The target is a Uma2 family endonuclease from a Chloroflexia bacterium. The site takes in its extended N-terminal segment, the helix and loop that follow, and the neighbouring strands. The binder is a 64-residue miniprotein that meets this surface with four strands and a helix.

Target sequence: MVVVHRIDPATYERLAVHDEYRFVELRDGVLVEKPPVTFRHAGTIDRLARELNIQLDPEAFTVSSNNARLRVGNSYVVPDLVVLPAVVVEAMLERTPDRLAVFDDPVPLVVEVWSPSTGGYDMETKLPLYQARGDREIWRPHPIERTLTTSVRGIDGSYAETIHTVGIVECAALPGVRVDLGRLFG

Starting binder sequence: MKKRREIILILRNKDGKILAALITSGGENYLYPAPGITEEEAKEALADFSKNPDNYTIELKFRR

All structures and binding effects here are computed, and none comes from an experiment. Each mutant carries replacements in the binder and is compared with the parent, the best design up to that point.

What does S50A do in the binder's helix? It is predicted to boost binding. Ser50 rests against target Ala10 and Thr11, with a backbone hydrogen bond to Arg14, while Ala50 keeps only the Ala10 contact in this model. The contacts do not explain the gain, though alanine's preference for helices may contribute. This mutant becomes the parent.

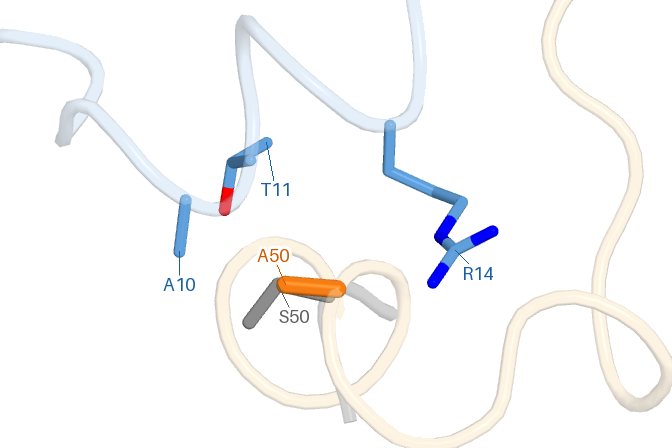
S50A beside target Ala10, Thr11 and Arg14, with the old side chain gray, the new one orange and target residues blue. The close-ups each come from a single predicted structure, whose polar contacts are dashed; only those that persist from model to model count as bonds in the text.

How do I7F, A47V and F62Y fare together? Predicted affinity decreases, so the parent stays. On the binder's first strand, Phe7 keeps the contacts of Ile7 with target Val24 and Leu31 but loses Val32 and Glu33. On the fourth strand, Phe62 lies against target Val24 and Glu33, whereas Tyr62 only grazes Glu20 and Glu33. Helix position 47 is marginal either way, so poorer strand packing is the likelier cause.

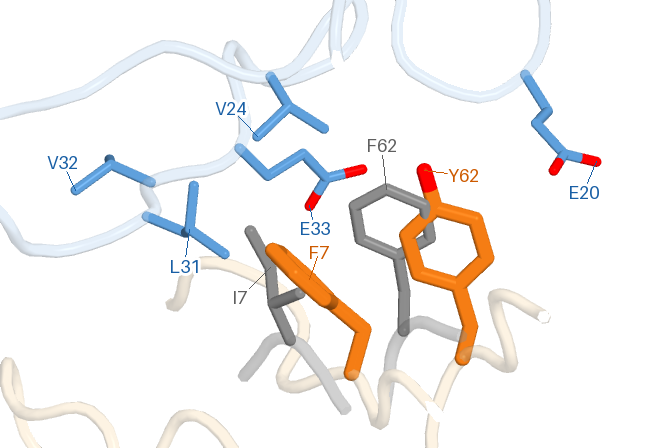
I7F and F62Y with target Glu20, Val24, Leu31, Val32 and Glu33.

What happens with L22K and F49W? Predicted binding is greatly reduced, and the mutant cannot be placed reliably on the target. In the parent, Leu22 on the second strand meets target Ile7, and Phe49 in the helix meets target Arg14 and Leu15. A charge beside a nonpolar side chain or an oversized ring could each be responsible.

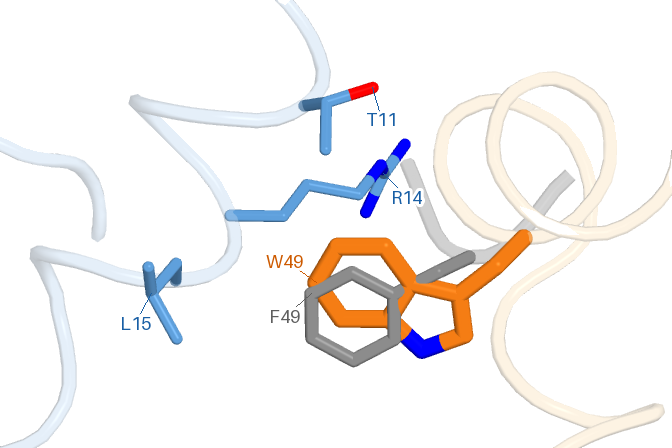
F49W with target Thr11, Arg14 and Leu15.

What comes of pairing E28H with L46Y? The mutant underperforms in silico. Glu28, on the binder's third strand, forms a salt bridge with target Arg6, while His28 merely brushes target Val4 and Val30. In the helix, Tyr46 keeps the backbone hydrogen bond to target Thr11. Farther away, binder Leu60 loses its backbone hydrogen bond to target Tyr21 and trades Leu15 for Glu20. Histidine may offer too little in return for the lost contact, but neither replacement is tested alone.

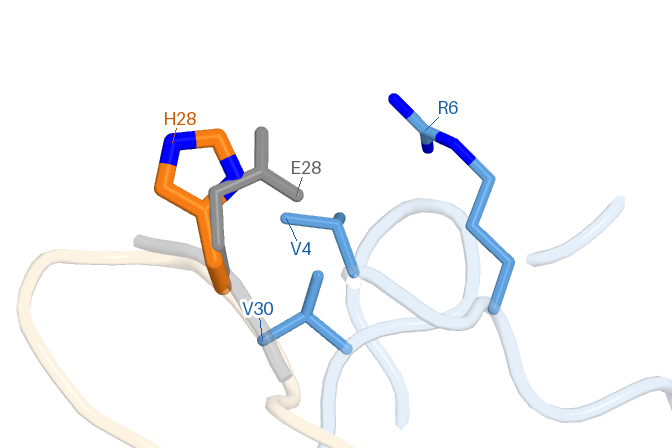
E28H with target Val4, Arg6 and Val30.

How does the parent respond to R4Q and E28L? Predicted affinity increases, and both replacements are carried forward. Binder Arg4, in a loop, has several contacts, including a salt bridge with target Asp122, but sits near the like charge of target Arg27. Neutral Gln4 only skims target Val32 and Glu33. Leu28 exchanges the salt bridge to target Arg6 for nonpolar contact with Val4.

Elsewhere, binder Ile7 gains packing against target Tyr21, binder Ile8 gains a backbone hydrogen bond to it, and binder Leu9 reaches target Leu15. Less repulsion and more nonpolar packing may outweigh the lost salt bridges, though the credit cannot be divided.

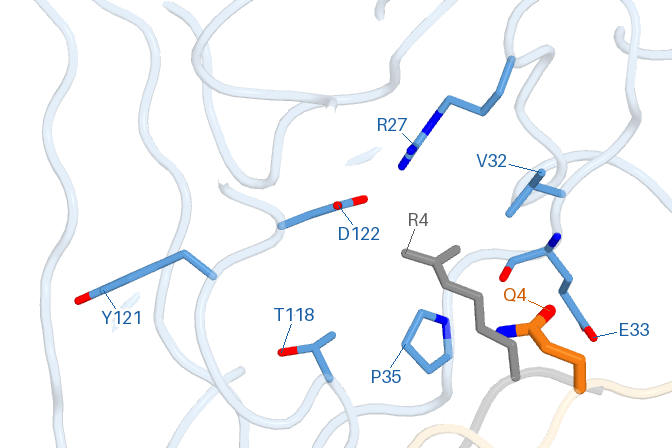
R4Q with target Arg27, Val32, Glu33, Tyr121 and Asp122.

What is the effect of N29A, A50N and L60M? They are expected to hurt binding severely, and no dependable bound structure emerges. In the parent, Asn29 hydrogen-bonds to the backbone of target His5, Gly29 and Leu31, which an alanine side chain cannot do. Ala50 lies against the target helix, and binder Leu60 against target His18, Glu20 and Tyr21. Losing the asparagine's bonds is a plausible cause, but the other replacements may share the blame.

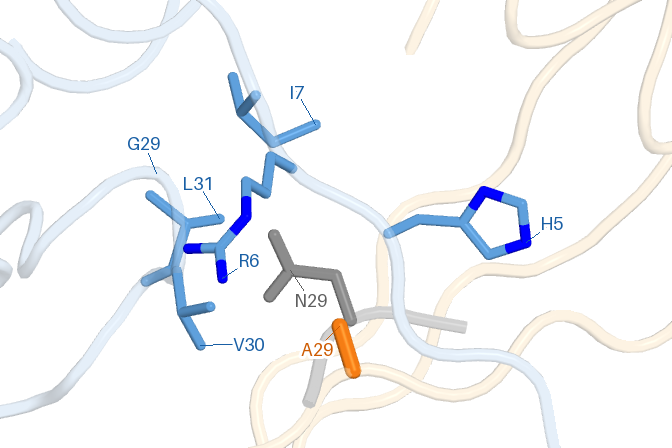
N29A with target His5, Gly29, Val30 and Leu31.

Where do M1Q, L31F and P53E lead? Predicted affinity decreases sharply. Binder position 1 goes from faint contact to no stable contact, and Phe31 keeps the leucine's contacts with target Val3 and His5. Glu53, in a loop, even adds a salt bridge to target Arg14 and a hydrogen bond to His18. However, the binder's first strand loses target Tyr21 and Leu15, suggesting that new polar contacts need not compensate for losses elsewhere.

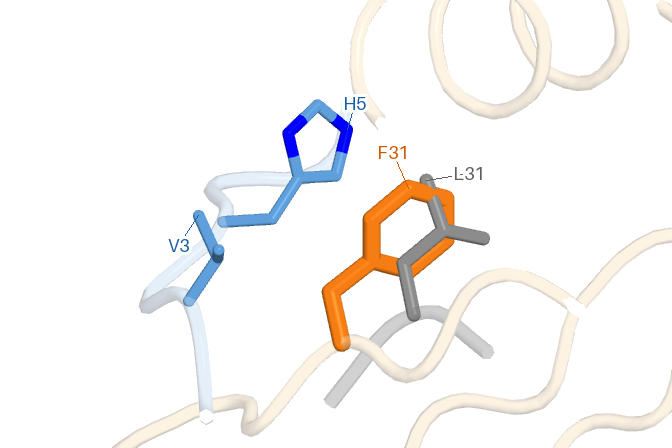
L31F with target Val3 and His5.

What does F49E do alone? It is predicted to diminish binding. The ring of Phe49 covers target Arg14 and Leu15. Glu49 forms a salt bridge with Arg14 and a hydrogen bond with target Thr11, but gives up Leu15, and the binder's first strand loses target Tyr21 and Leu15. This patch appears to prefer a nonpolar ring to a complementary charge.

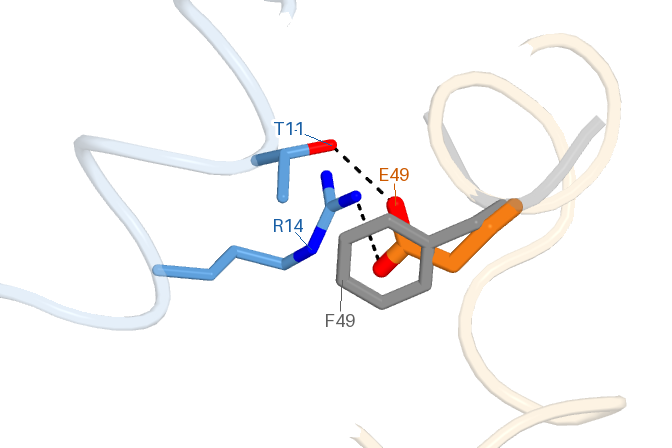
F49E with target Thr11 and Arg14, the old binder laid onto the new pose.

How do M1A and K43Y compare with the parent? The mutant underperforms by a wide margin in silico. Binder Ala1 makes no lasting contact. In the helix, Lys43 lies along target Val3 and His5, while Tyr43 touches only His5. The binder's first strand also loses target Tyr21 and Val24, although binder Leu60 gains contacts with both. A rigid ring may fit here less readily than a flexible lysine.

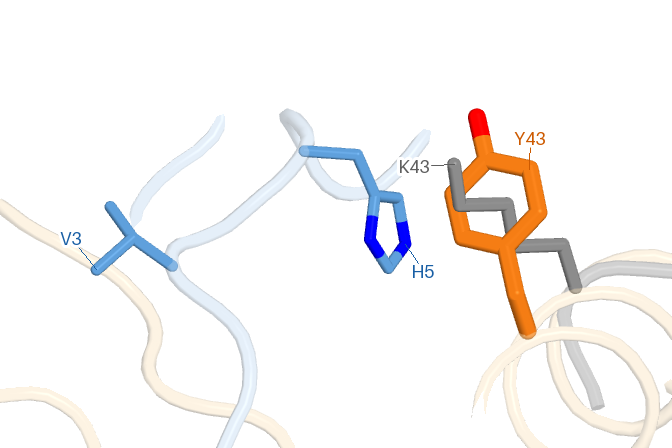
K43Y with target Val3 and His5.

What about L31Y and Y32V, neighbours on the third strand? Predicted binding falls steeply, leaving the binder's placement uncertain. In the parent, binder Leu31 pairs its backbone with target Val3 and nestles against Val3 and His5, while binder Tyr32 covers target Val2. Enlarging one side chain and shrinking the next may spoil the fit along the target's N-terminal segment.

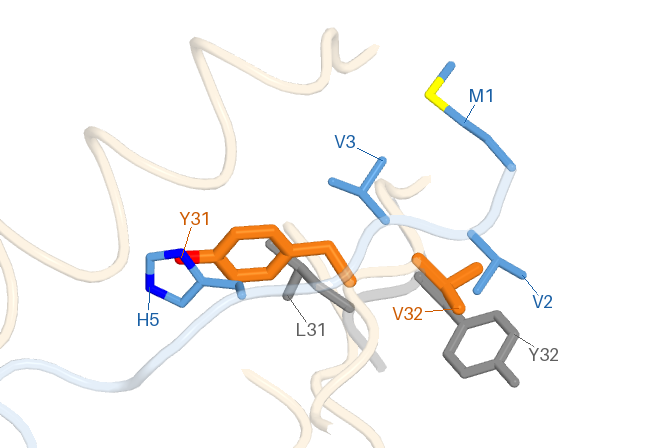
L31Y and Y32V with target Met1, Val2, Val3 and His5.

What follows from A50F, I58V and K61F? They are predicted to diminish binding greatly, with no trustworthy arrangement of the complex. The parent's Ala50 sits against target Ala10 and Thr11, where a phenyl ring may not fit. On the fourth strand, Ile58 meets target His18 and Lys61 hardly reaches target Tyr21. Crowding at position 50 is a reasonable but unconfirmed explanation.

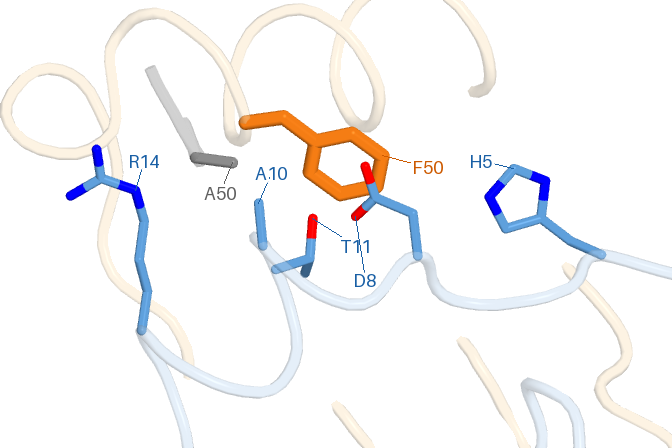
A50F with target Asp8, Ala10, Thr11 and Arg14.

How does a mutant with T24A, E39V and R64N perform? Predicted binding is improved, and it becomes the parent. On the second strand, Ala24 settles against target Leu31, which Thr24 only grazes. In the helix, Val39 keeps the contacts of Glu39 with target Met1 and Val3 while removing a charge from beside these nonpolar residues. Binder position 64 has no stable contact either way. A better hydrophobic match may explain the gain, though no replacement is isolated.

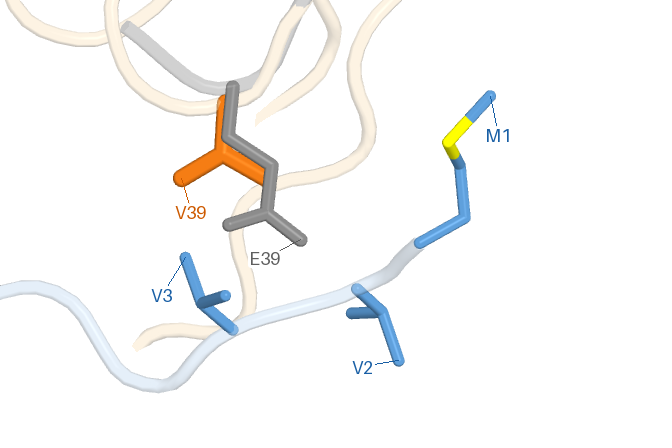
E39V with target Met1, Val2 and Val3.

What do I7M and L31V do together? Predicted affinity decreases greatly. Met7 keeps most contacts of Ile7 but loses target Tyr21, and the backbone hydrogen bond from binder Ile8 goes too. Binder Val31 retains backbone pairing with target Val3 and contact with His5, but no longer packs against Val3. Both replacements are hydrophobic, so side-chain shape seems to matter at one or both positions.

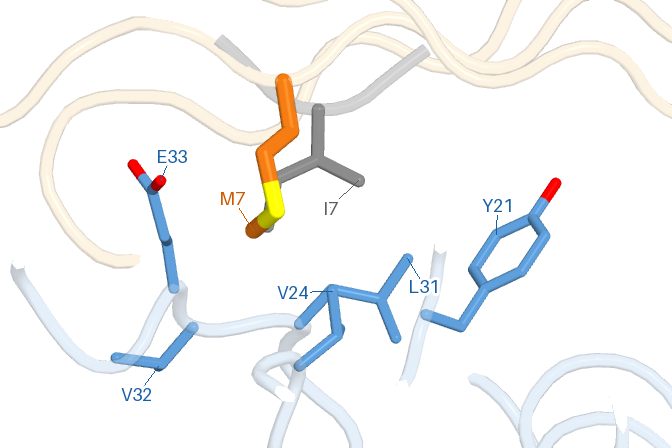
I7M with target Tyr21, Val24, Leu31, Val32 and Glu33.

How do N29Y and Y30K affect the design? They are expected to hurt binding badly. Tyr29 preserves backbone pairing with target His5 and adds packing against His5 and Ile7, but of the asparagine's other hydrogen bonds it keeps only the one to target Leu31. Lys30 holds target Val2 and loses Val4, while the binder's first strand loses target Tyr21 and Leu15. The extra packing apparently cannot offset these losses.

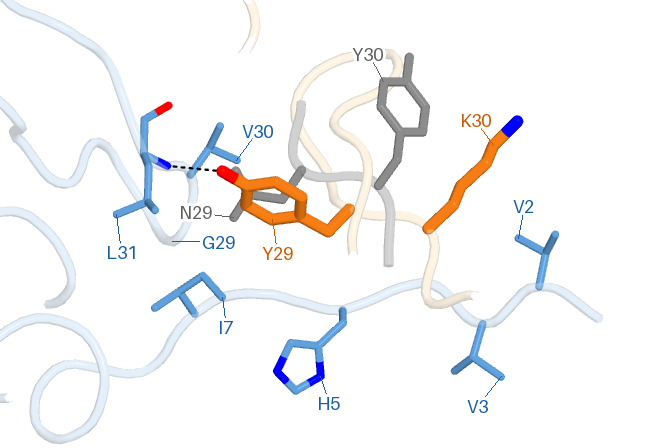
N29Y and Y30K with target Val2, His5, Ile7, Gly29, Val30 and Leu31.

What does F49Y, which adds a hydroxyl to the ring, do? Predicted binding is reduced, and the parent is kept. Like Phe49, Tyr49 lies against target Arg14 and Leu15, and it adds a hydrogen bond to His18. These contacts do not account for the decline; perhaps taking the hydroxyl out of water costs more than the bond returns.

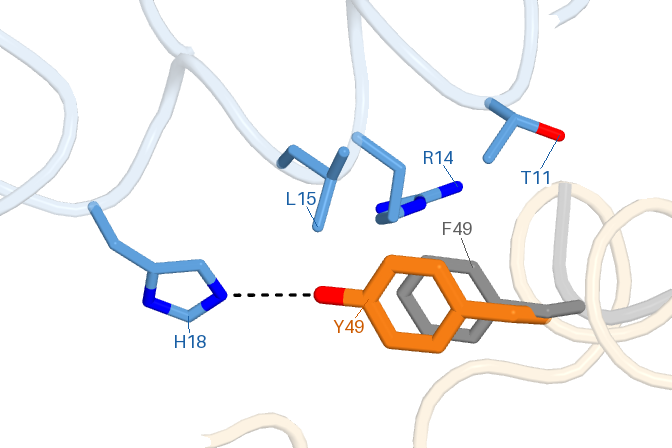
F49Y with target Thr11, Arg14, Leu15 and His18.

The best design overall carries R4Q, T24A, E28L, E39V, S50A and R64N. It far outperforms the starting binder in silico, and its interface is predicted with confidence.

Final binder sequence: MKKQREIILILRNKDGKILAALIASGGLNYLYPAPGITVEEAKEALADFAKNPDNYTIELKFRN

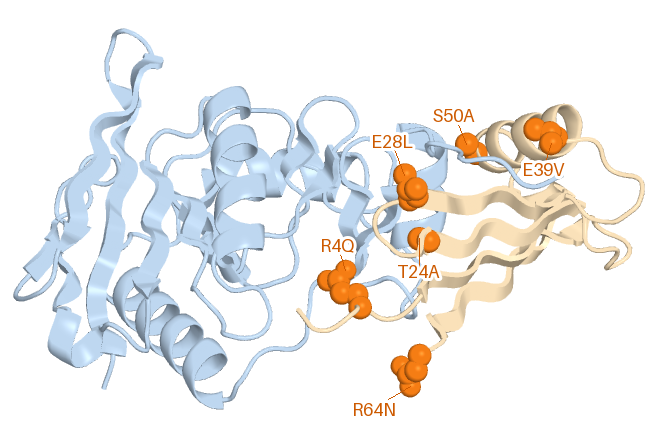
The whole final complex, with the target pale blue, the binder pale orange and side chains that differ from the start as orange spheres.

Against this target, the predictions favor a binder strand that pairs with the backbone of target Val3 and His5. Binder Asn29 supplies a compact amide for further hydrogen bonds, while Leu28, Tyr30, Leu31, Tyr32 and the helix's Val39 offer nonpolar or aromatic surface to target Met1 through Val4. Flexible binder Lys43 lies beside target His5.

Along the target helix, they favor a small alanine at binder position 50 and a plain phenyl ring at 49, where both glutamate and tyrosine do worse. Around target Tyr21 and the adjoining strands, the favored design uses hydrophobic binder Ile7, Leu60 and Phe62, a small Ala24, and a backbone hydrogen bond from Ile8. Binder Leu9 and Leu22 cover target Leu15 and Ile7, respectively, and binder position 4 is neutral.

The predictions argue against reshaping binder Ile7 or Leu31, replacing Asn29, putting lysine at 22 or 30, or placing rings at 43 or 50, although these cautions all come from combined replacements. Across the site, they favor well-fitted nonpolar packing and preserved backbone hydrogen bonds over added salt bridges.